Mutations in a minibinder designed against HapK

The target was HapK, a REDY-like protein from Pseudomonadota; the sequence used may represent a single domain of it. The site was a largely helical surface with contributions from strands and loops.

Target sequence: MRQKIIVLFNLKKNVTVEDYEKWARTVDMPTVRSLKSVNNFDILRCTGMLMSEDAPPYQYIEIIDVNDMEQFGADVSSPKIQEVAKQFGDIAEAPLFILTEILEN

Starting binder, 84 residues: HSPSEALEEELRRLRREYANFPIELFFMQFPDQDAMDKAEENGASEEAKEALRRYIERVVDRVERARERVARRIARVIRELARQ

Within the site, the target's helices supplied residues between Met69 and Asp90, its strands Ile5 and Phe97, and its loops Lys12, Glu93, Ala94 and Pro95. The binder met this surface with its first helix. All structures and binding outcomes described here were predicted by computer, and none was measured. Every mutation was in the binder, and each trial was built on and compared with the running best, initially the starting design.

Trial 1. The mutations were p.Glu24Lys + p.Asp34Thr, both in the first helix. Glu24 had no persistent contact with the target, while Asp34 rested against target Ala94. The predicted effect on binding to HapK was neutral, and the running best was unchanged. Lys24 also stayed clear of the target, and Thr34 kept the contact with Ala94. That contact apparently did not require a negative charge.

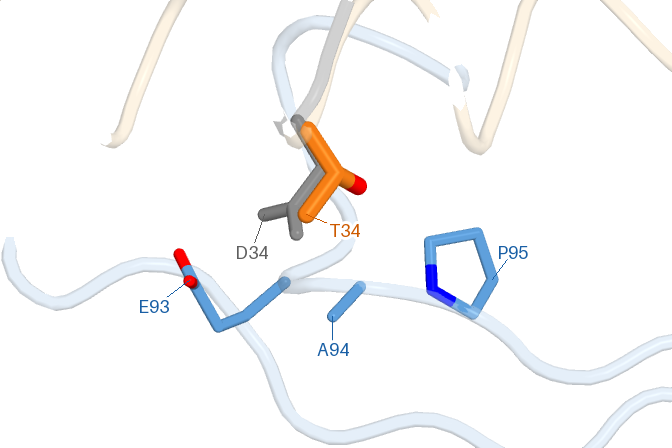
The binder's p.Asp34Thr mutation beside target Glu93, Ala94 and Pro95, with the old side chain in gray, the new one in orange and target residues in blue. The close-ups each come from a single predicted structure, whose polar contacts are dashed; the text counts only contacts that most of the models share.

Trial 2. In p.Pro3Ile + p.Gln33Arg, the proline lay near the binder's N terminus without a lasting target contact, and the glutamine grazed target Gly89. Placed in the running best, the pair shifted predicted binding very unfavorably and was discarded. No bound arrangement could be modelled reliably. A long, charged arginine may have fitted poorly beside Gly89, or losing the proline may have altered the start of the helix; the two effects were not separated.

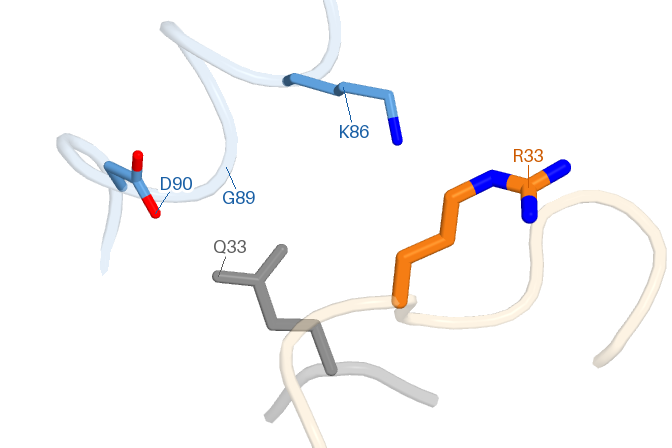
The p.Gln33Arg mutation near target Lys86, Gly89 and Asp90, with the variant overlaid on the earlier design's pose.

Trial 3. This trial combined p.Gln29Tyr + p.Asp34Gln. Gln29 lay at the edge of the interface, lightly touching target Ala85 and Lys86, and Asp34 sat against target Ala94. The variant's predicted affinity came out far behind that of the running best. Its placement on the target was uncertain, so no new contacts could be assigned. Both replacements were larger than the originals and might have caused crowding, but neither was tested alone.

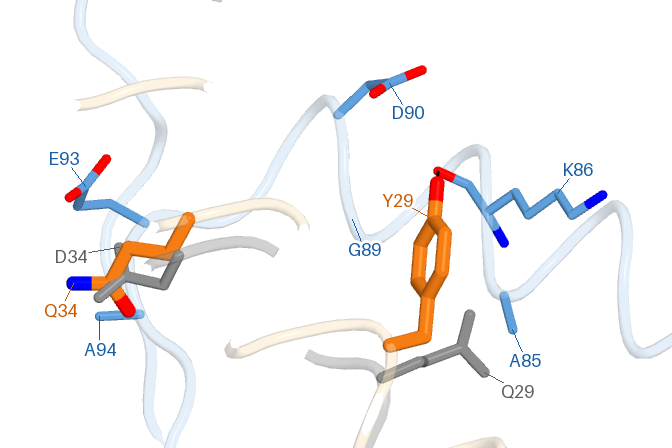
The p.Gln29Tyr + p.Asp34Gln mutations with target Ala85, Lys86, Gly89, Asp90, Glu93 and Ala94.

Trial 4. The mutation p.Glu24Lys was made alone, reversing the charge of a side chain that did not steadily engage the target. The variant was predicted to be on par with the running best and was not adopted. The lysine found no regular partner on HapK either. As in trial 1, charge at this position seemed to matter little, probably because the side chain lay outside the interface.

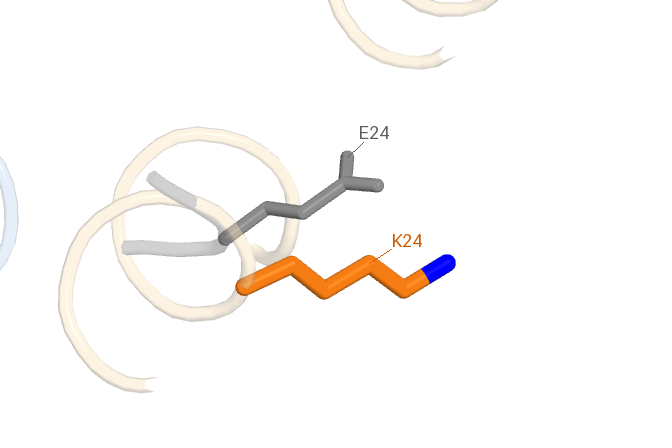
The p.Glu24Lys mutation, with no target residue near enough to be drawn.

Trial 5. The mutations were p.Phe30Gly + p.Gln33Glu. The ring of Phe30 nestled among target Ala85, Phe88, Gly89, Pro95 and Phe97, and Gln33 brushed Gly89. The computed effect on binding was strongly unfavorable, and the pair was rejected. The variant had no dependable bound structure. Glycine would leave the hydrophobic pocket empty and tends to destabilize helices, while glutamate would bring a negative charge near target Asp90. Either could have contributed.

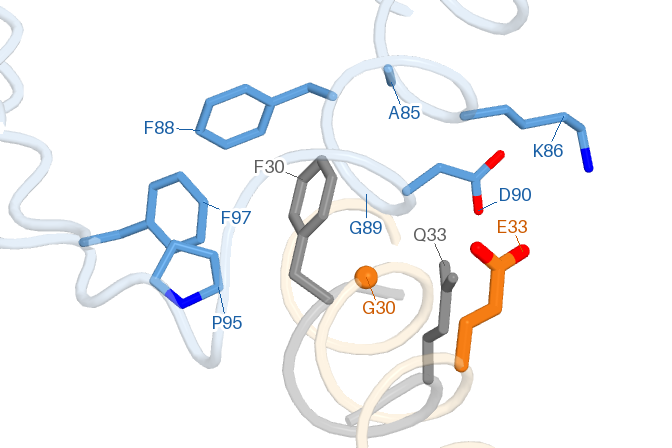
The p.Phe30Gly + p.Gln33Glu mutations, superimposed on the earlier design's pose, with target Ala85, Phe88, Gly89, Asp90, Pro95 and Phe97.

Trial 6. With p.Phe26Ile + p.Phe30Leu, two aromatic residues a helical turn apart became aliphatic. Phe26 had covered target Val76, Ile81 and Ala85, and Phe30 had occupied the adjoining pocket by target Phe88 and Phe97. Together, the mutations moved predicted binding sharply in the unfavorable direction and were not kept. The complex could not be modelled with confidence. Since both replacements were nonpolar, hydrophobicity alone appeared insufficient at one or both positions.

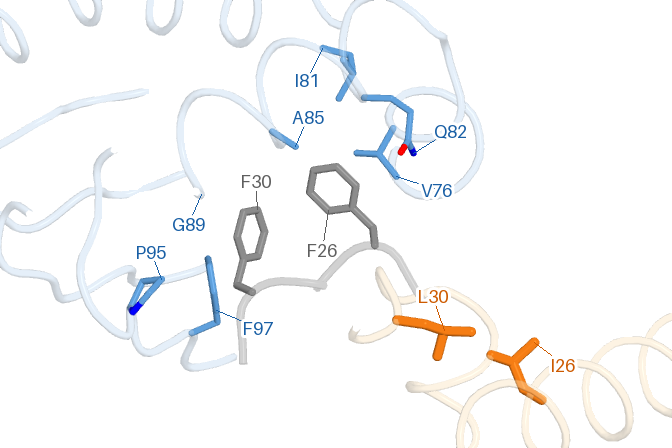
The p.Phe26Ile + p.Phe30Leu mutations, overlaid on the earlier design's pose, with target Val76, Ile81, Ala85, Pro95 and Phe97.

Trial 7. Here p.Phe30Leu was the only mutation, replacing the ring that contacted target Ala85, Phe88, Gly89, Pro95 and Phe97. Set against the running best, the variant's modelled affinity fell far behind. Again no credible binding mode emerged, so this mutation was enough to produce a loss like that of trial 6. Leucine probably lacked the volume and flat face needed to fill a pocket bordered by aromatic rings and a proline.

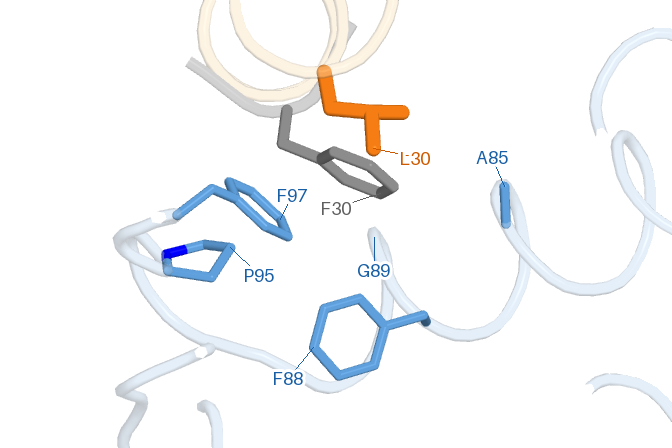
The p.Phe30Leu mutation, shown on the earlier design's pose, among target Ala85, Phe88, Gly89, Pro95 and Phe97.

Trial 8. The mutation p.Phe26Met put a flexible, nonpolar chain in place of the ring lying on target Val76, Ile81 and Ala85. The variant was predicted to be a poorer binder than the running best and was set aside. Met26 still reached Val76 and Ala85, but not Ile81. In addition, binder Ile23 lost target Met69, and binder Phe27 lost target Ile5 and Phe72. The ring at position 26 may therefore have helped seat the neighboring side chains as well as covering its own patch.

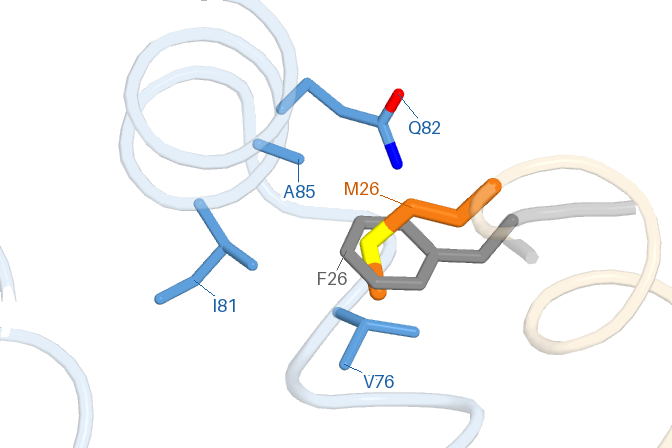
The p.Phe26Met mutation beside target Val76, Ile81, Gln82 and Ala85.

Trial 9. The mutations were p.Ile23Asp + p.Phe30Val. Ile23 lay against target Met69, Phe72 and Gly73, while Phe30 filled the pocket between target Ala85 and Phe97. The prediction for binding was highly unfavorable, and the running best stood. The variant could not be positioned reliably. Valine is smaller still than the leucine of trial 7, and aspartate would be costly to bury against a nonpolar surface. Because the change at position 30 could have sufficed, the trial said little about position 23.

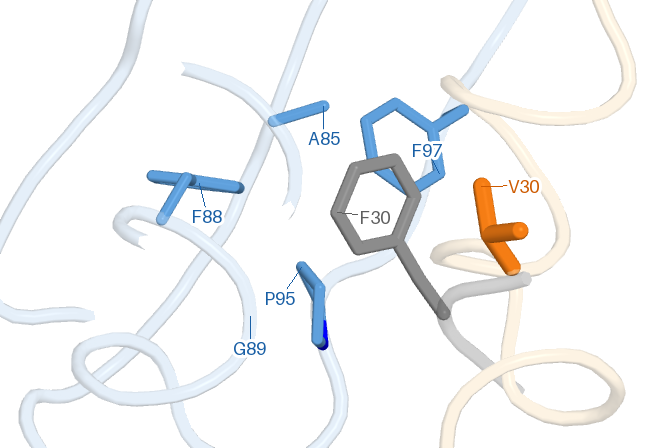
The p.Phe30Val mutation, laid over the earlier design's pose, with target Ala85, Phe88, Gly89, Pro95 and Phe97.

Trial 10. In p.Phe26Asn, a small polar amide replaced the phenylalanine that contacted target Val76, Ile81 and Ala85. Introduced into the running best, it shifted expected binding very unfavorably and was dropped. No trustworthy complex was obtained. Those target side chains offer no hydrogen-bonding partners, which may explain why asparagine fared worse than methionine, a residue that preserved part of the nonpolar contact.

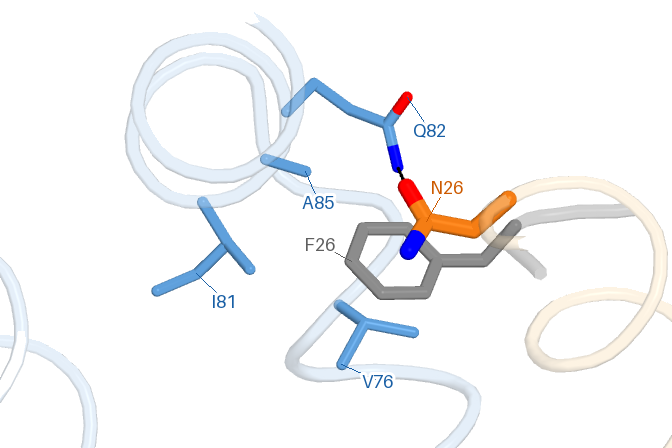
The p.Phe26Asn mutation facing target Val76, Ile81, Gln82 and Ala85.

Trial 11. This trial paired p.Asp34Thr + p.Ile78Glu. Asp34 contacted target Ala94, whereas Ile78, in the binder's second helix, had no sustained contact with HapK. The variant's predicted affinity came out ahead, and it became the running best, with both mutations carried forward. Thr34 remained against Ala94 and Glu78 stayed off the target, so the contacts did not explain the gain. The threonine had brought no evident benefit in trial 1, which hinted at an indirect effect of Glu78 or of the combination, but Glu78 was not tested alone.

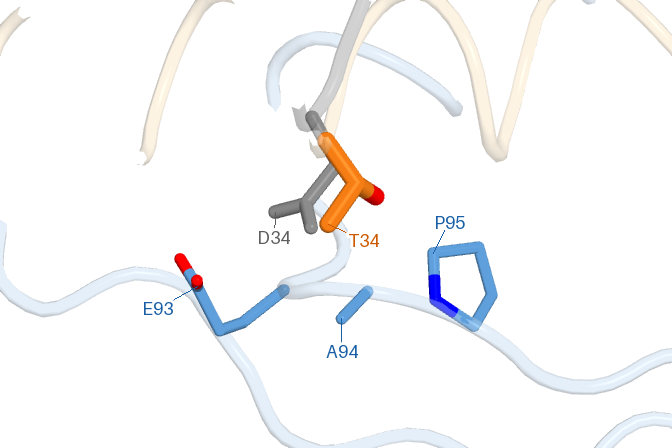
The p.Asp34Thr mutation next to target Glu93, Ala94 and Pro95.

Trial 12. The mutation p.Gln29Asn shortened, by one methylene group, a side chain that only skimmed target Ala85 and Lys86. The variant was predicted to be a much poorer binder than the running best and was not retained. Its bound position was not resolved with confidence. The glutamine's marginal contacts did not account for so large a loss. Asparagine is less suited to helices and may have unsettled the turn between binder Phe26 and Phe30, although this remained conjecture.

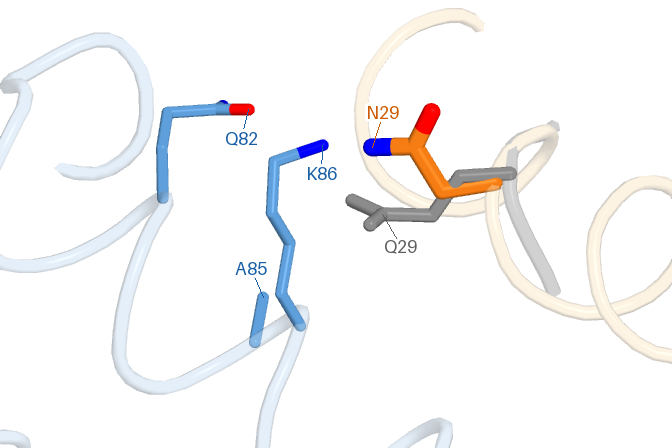
The p.Gln29Asn mutation near target Gln82, Ala85 and Lys86.

Trial 13. The mutations were p.Asn20Asp + p.Ile56Gln, in the first and second helices respectively. Neither original residue maintained contact with the target. The pair had essentially no predicted effect on binding and was not carried forward. Asp20 and Gln56 likewise stayed out of the interface, which probably explained why the added charge and polarity were tolerated.

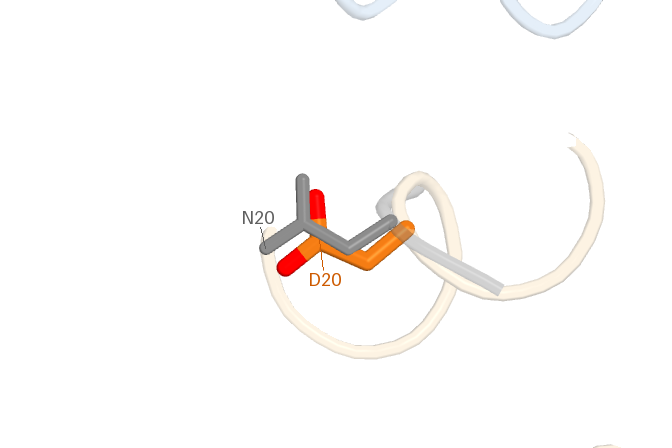
The p.Asn20Asp mutation, with no target residue within drawing distance.

Trial 14. In p.Ala19Tyr + p.Gln29Glu, the small alanine had sat against target Glu70, and the glutamine had glancing contact with target Ala85 and Lys86. In the running best, these mutations caused a large unfavorable shift in computed binding and were rejected. The model gave no convincing placement. Tyrosine may have been too bulky beside Glu70, but all the variants altered at position 29 had fared badly, so the loss could not be assigned to either mutation.

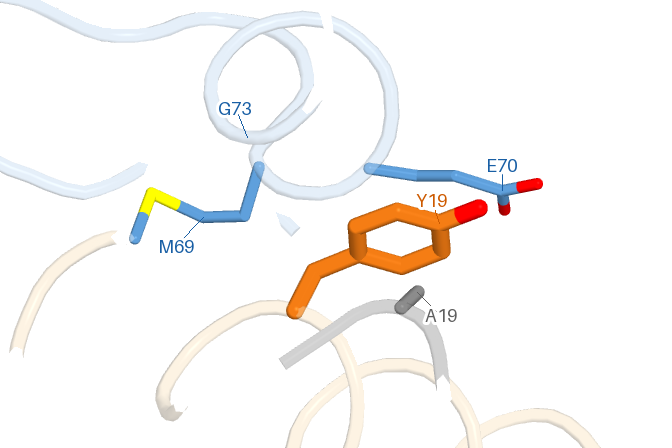
The p.Ala19Tyr mutation beside target Met69, Glu70 and Gly73.

Trial 15. The mutation p.Phe27Asn replaced a ring that reached target Ile5 and Phe97, on the strands, and Phe72, on a helix. The variant's expected affinity trailed the running best by a wide margin. No well-defined complex was predicted. A short, polar side chain probably could neither span this hydrophobic surface nor satisfy its hydrogen-bonding groups there.

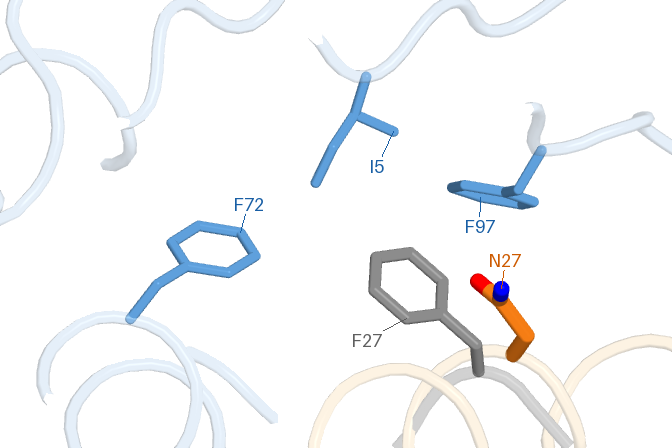
The p.Phe27Asn mutation with target Ile5, Phe72 and Phe97.

Trial 16. This trial combined p.Phe27Leu + p.Lys38Arg. Phe27 contacted target Ile5, Phe72 and Phe97, and Lys38 just reached target Glu93. By prediction, the variant was likely a poorer binder than the running best, and it was not kept. Leu27 retained only Phe97, while Arg38 formed a salt bridge with Glu93. The new ion pair may have failed to offset the lost nonpolar contact, a reading consistent with trial 15, though neither mutation was examined separately.

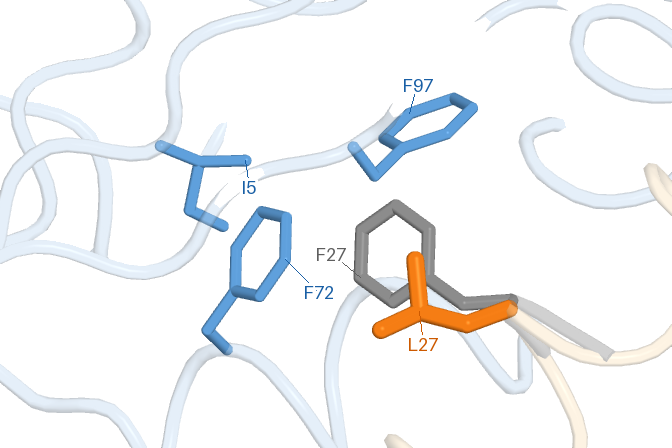
The p.Phe27Leu mutation with target Ile5, Phe72 and Phe97.

Trial 17. The mutation was p.Pro22Thr, at a proline within the first helix that rested on target Gly73. Its predicted effect on binding was favorable, and the variant became the running best. Thr22 kept the Gly73 contact, and neighboring binder Ile23 regained a contact with target Phe72 that the starting design had made but the preceding running best lacked. Proline has no backbone NH for helical hydrogen bonding, so replacing it may have let the helix settle more closely onto the target.

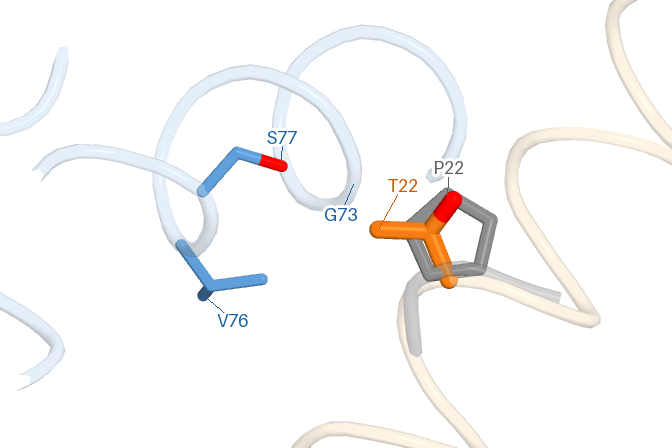
The p.Pro22Thr mutation near target Gly73, Val76 and Ser77.

Trial 18. The mutations p.Arg12Lys + p.Asp37Glu both conserved charge. Binder Arg12 had no stable target contact, and binder Asp37 formed a salt bridge with target Lys12. Placed in the running best, the pair shifted predicted binding favorably, and both were retained. The binder's new Lys12 stayed off the target. Glu37 preserved the salt bridge with target Lys12 but also came near the like-charged target Glu93. Its longer reach may have improved the ion pair enough to outweigh that repulsion, although the gain could not be credited to one mutation.

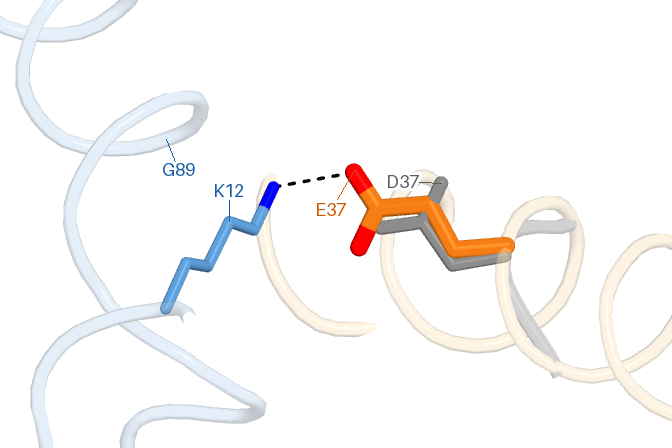
The p.Asp37Glu mutation with target Lys12 and Gly89.

The best design overall was that of trial 18, carrying p.Arg12Lys + p.Pro22Thr + p.Asp34Thr + p.Asp37Glu + p.Ile78Glu. It was predicted to bind far better than the starting design, and its interface was modelled with confidence. Binder Arg15 now joined Ala19 against target Glu70. Binder Gln33, formerly a marginal contact, lay against target Gly89 and made hydrogen bonds to that residue's backbone and to target Asp90.

Final binder: HSPSEALEEELKRLRREYANFTIELFFMQFPDQTAMEKAEENGASEEAKEALRRYIERVVDRVERARERVARRIARVERELARQ

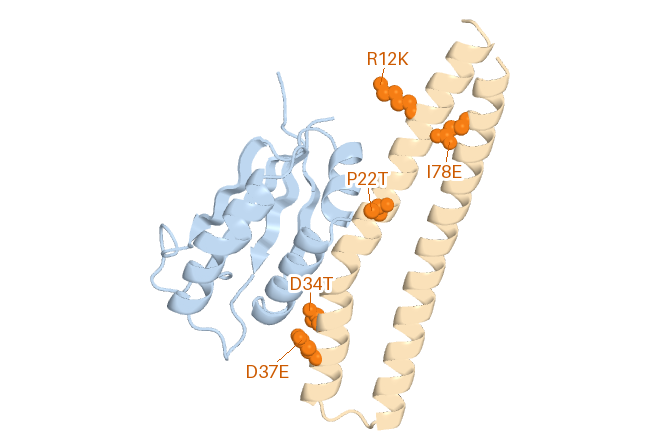
The whole final complex, with the target in pale blue, the binder in pale orange and side chains that differ from the starting design as orange spheres.

Overall, the predictions favored a helix presenting large aromatic side chains to the hydrophobic center of the HapK site. Binder Phe26 covered target Val76, Ile81 and Ala85; Phe27 spanned target Ile5, Phe72 and Phe97; and Phe30 filled the pocket lined by target Ala85, Phe88, Gly89, Pro95 and Phe97. Every variant with a smaller or polar residue at one of these positions had weaker predicted binding, including those with leucine or methionine. Binder Ile23 extended this nonpolar face over target Met69, Phe72 and Gly73.

Around that core, the predictions favored threonine over proline at binder position 22, glutamine at 29, and an acidic residue at 37 paired with target Lys12. The best design also kept Ala19 and the hydrogen-bonding Gln33 and carried Thr34 against target Ala94, although these positions were varied only alongside others. Changes at positions 20, 24 and 56, outside the interface, appeared to be tolerated. The changes to avoid, by these predictions, were shrinking the aromatic core, putting polar groups into it, and shortening Gln29, whose light contact with the target understated its apparent importance.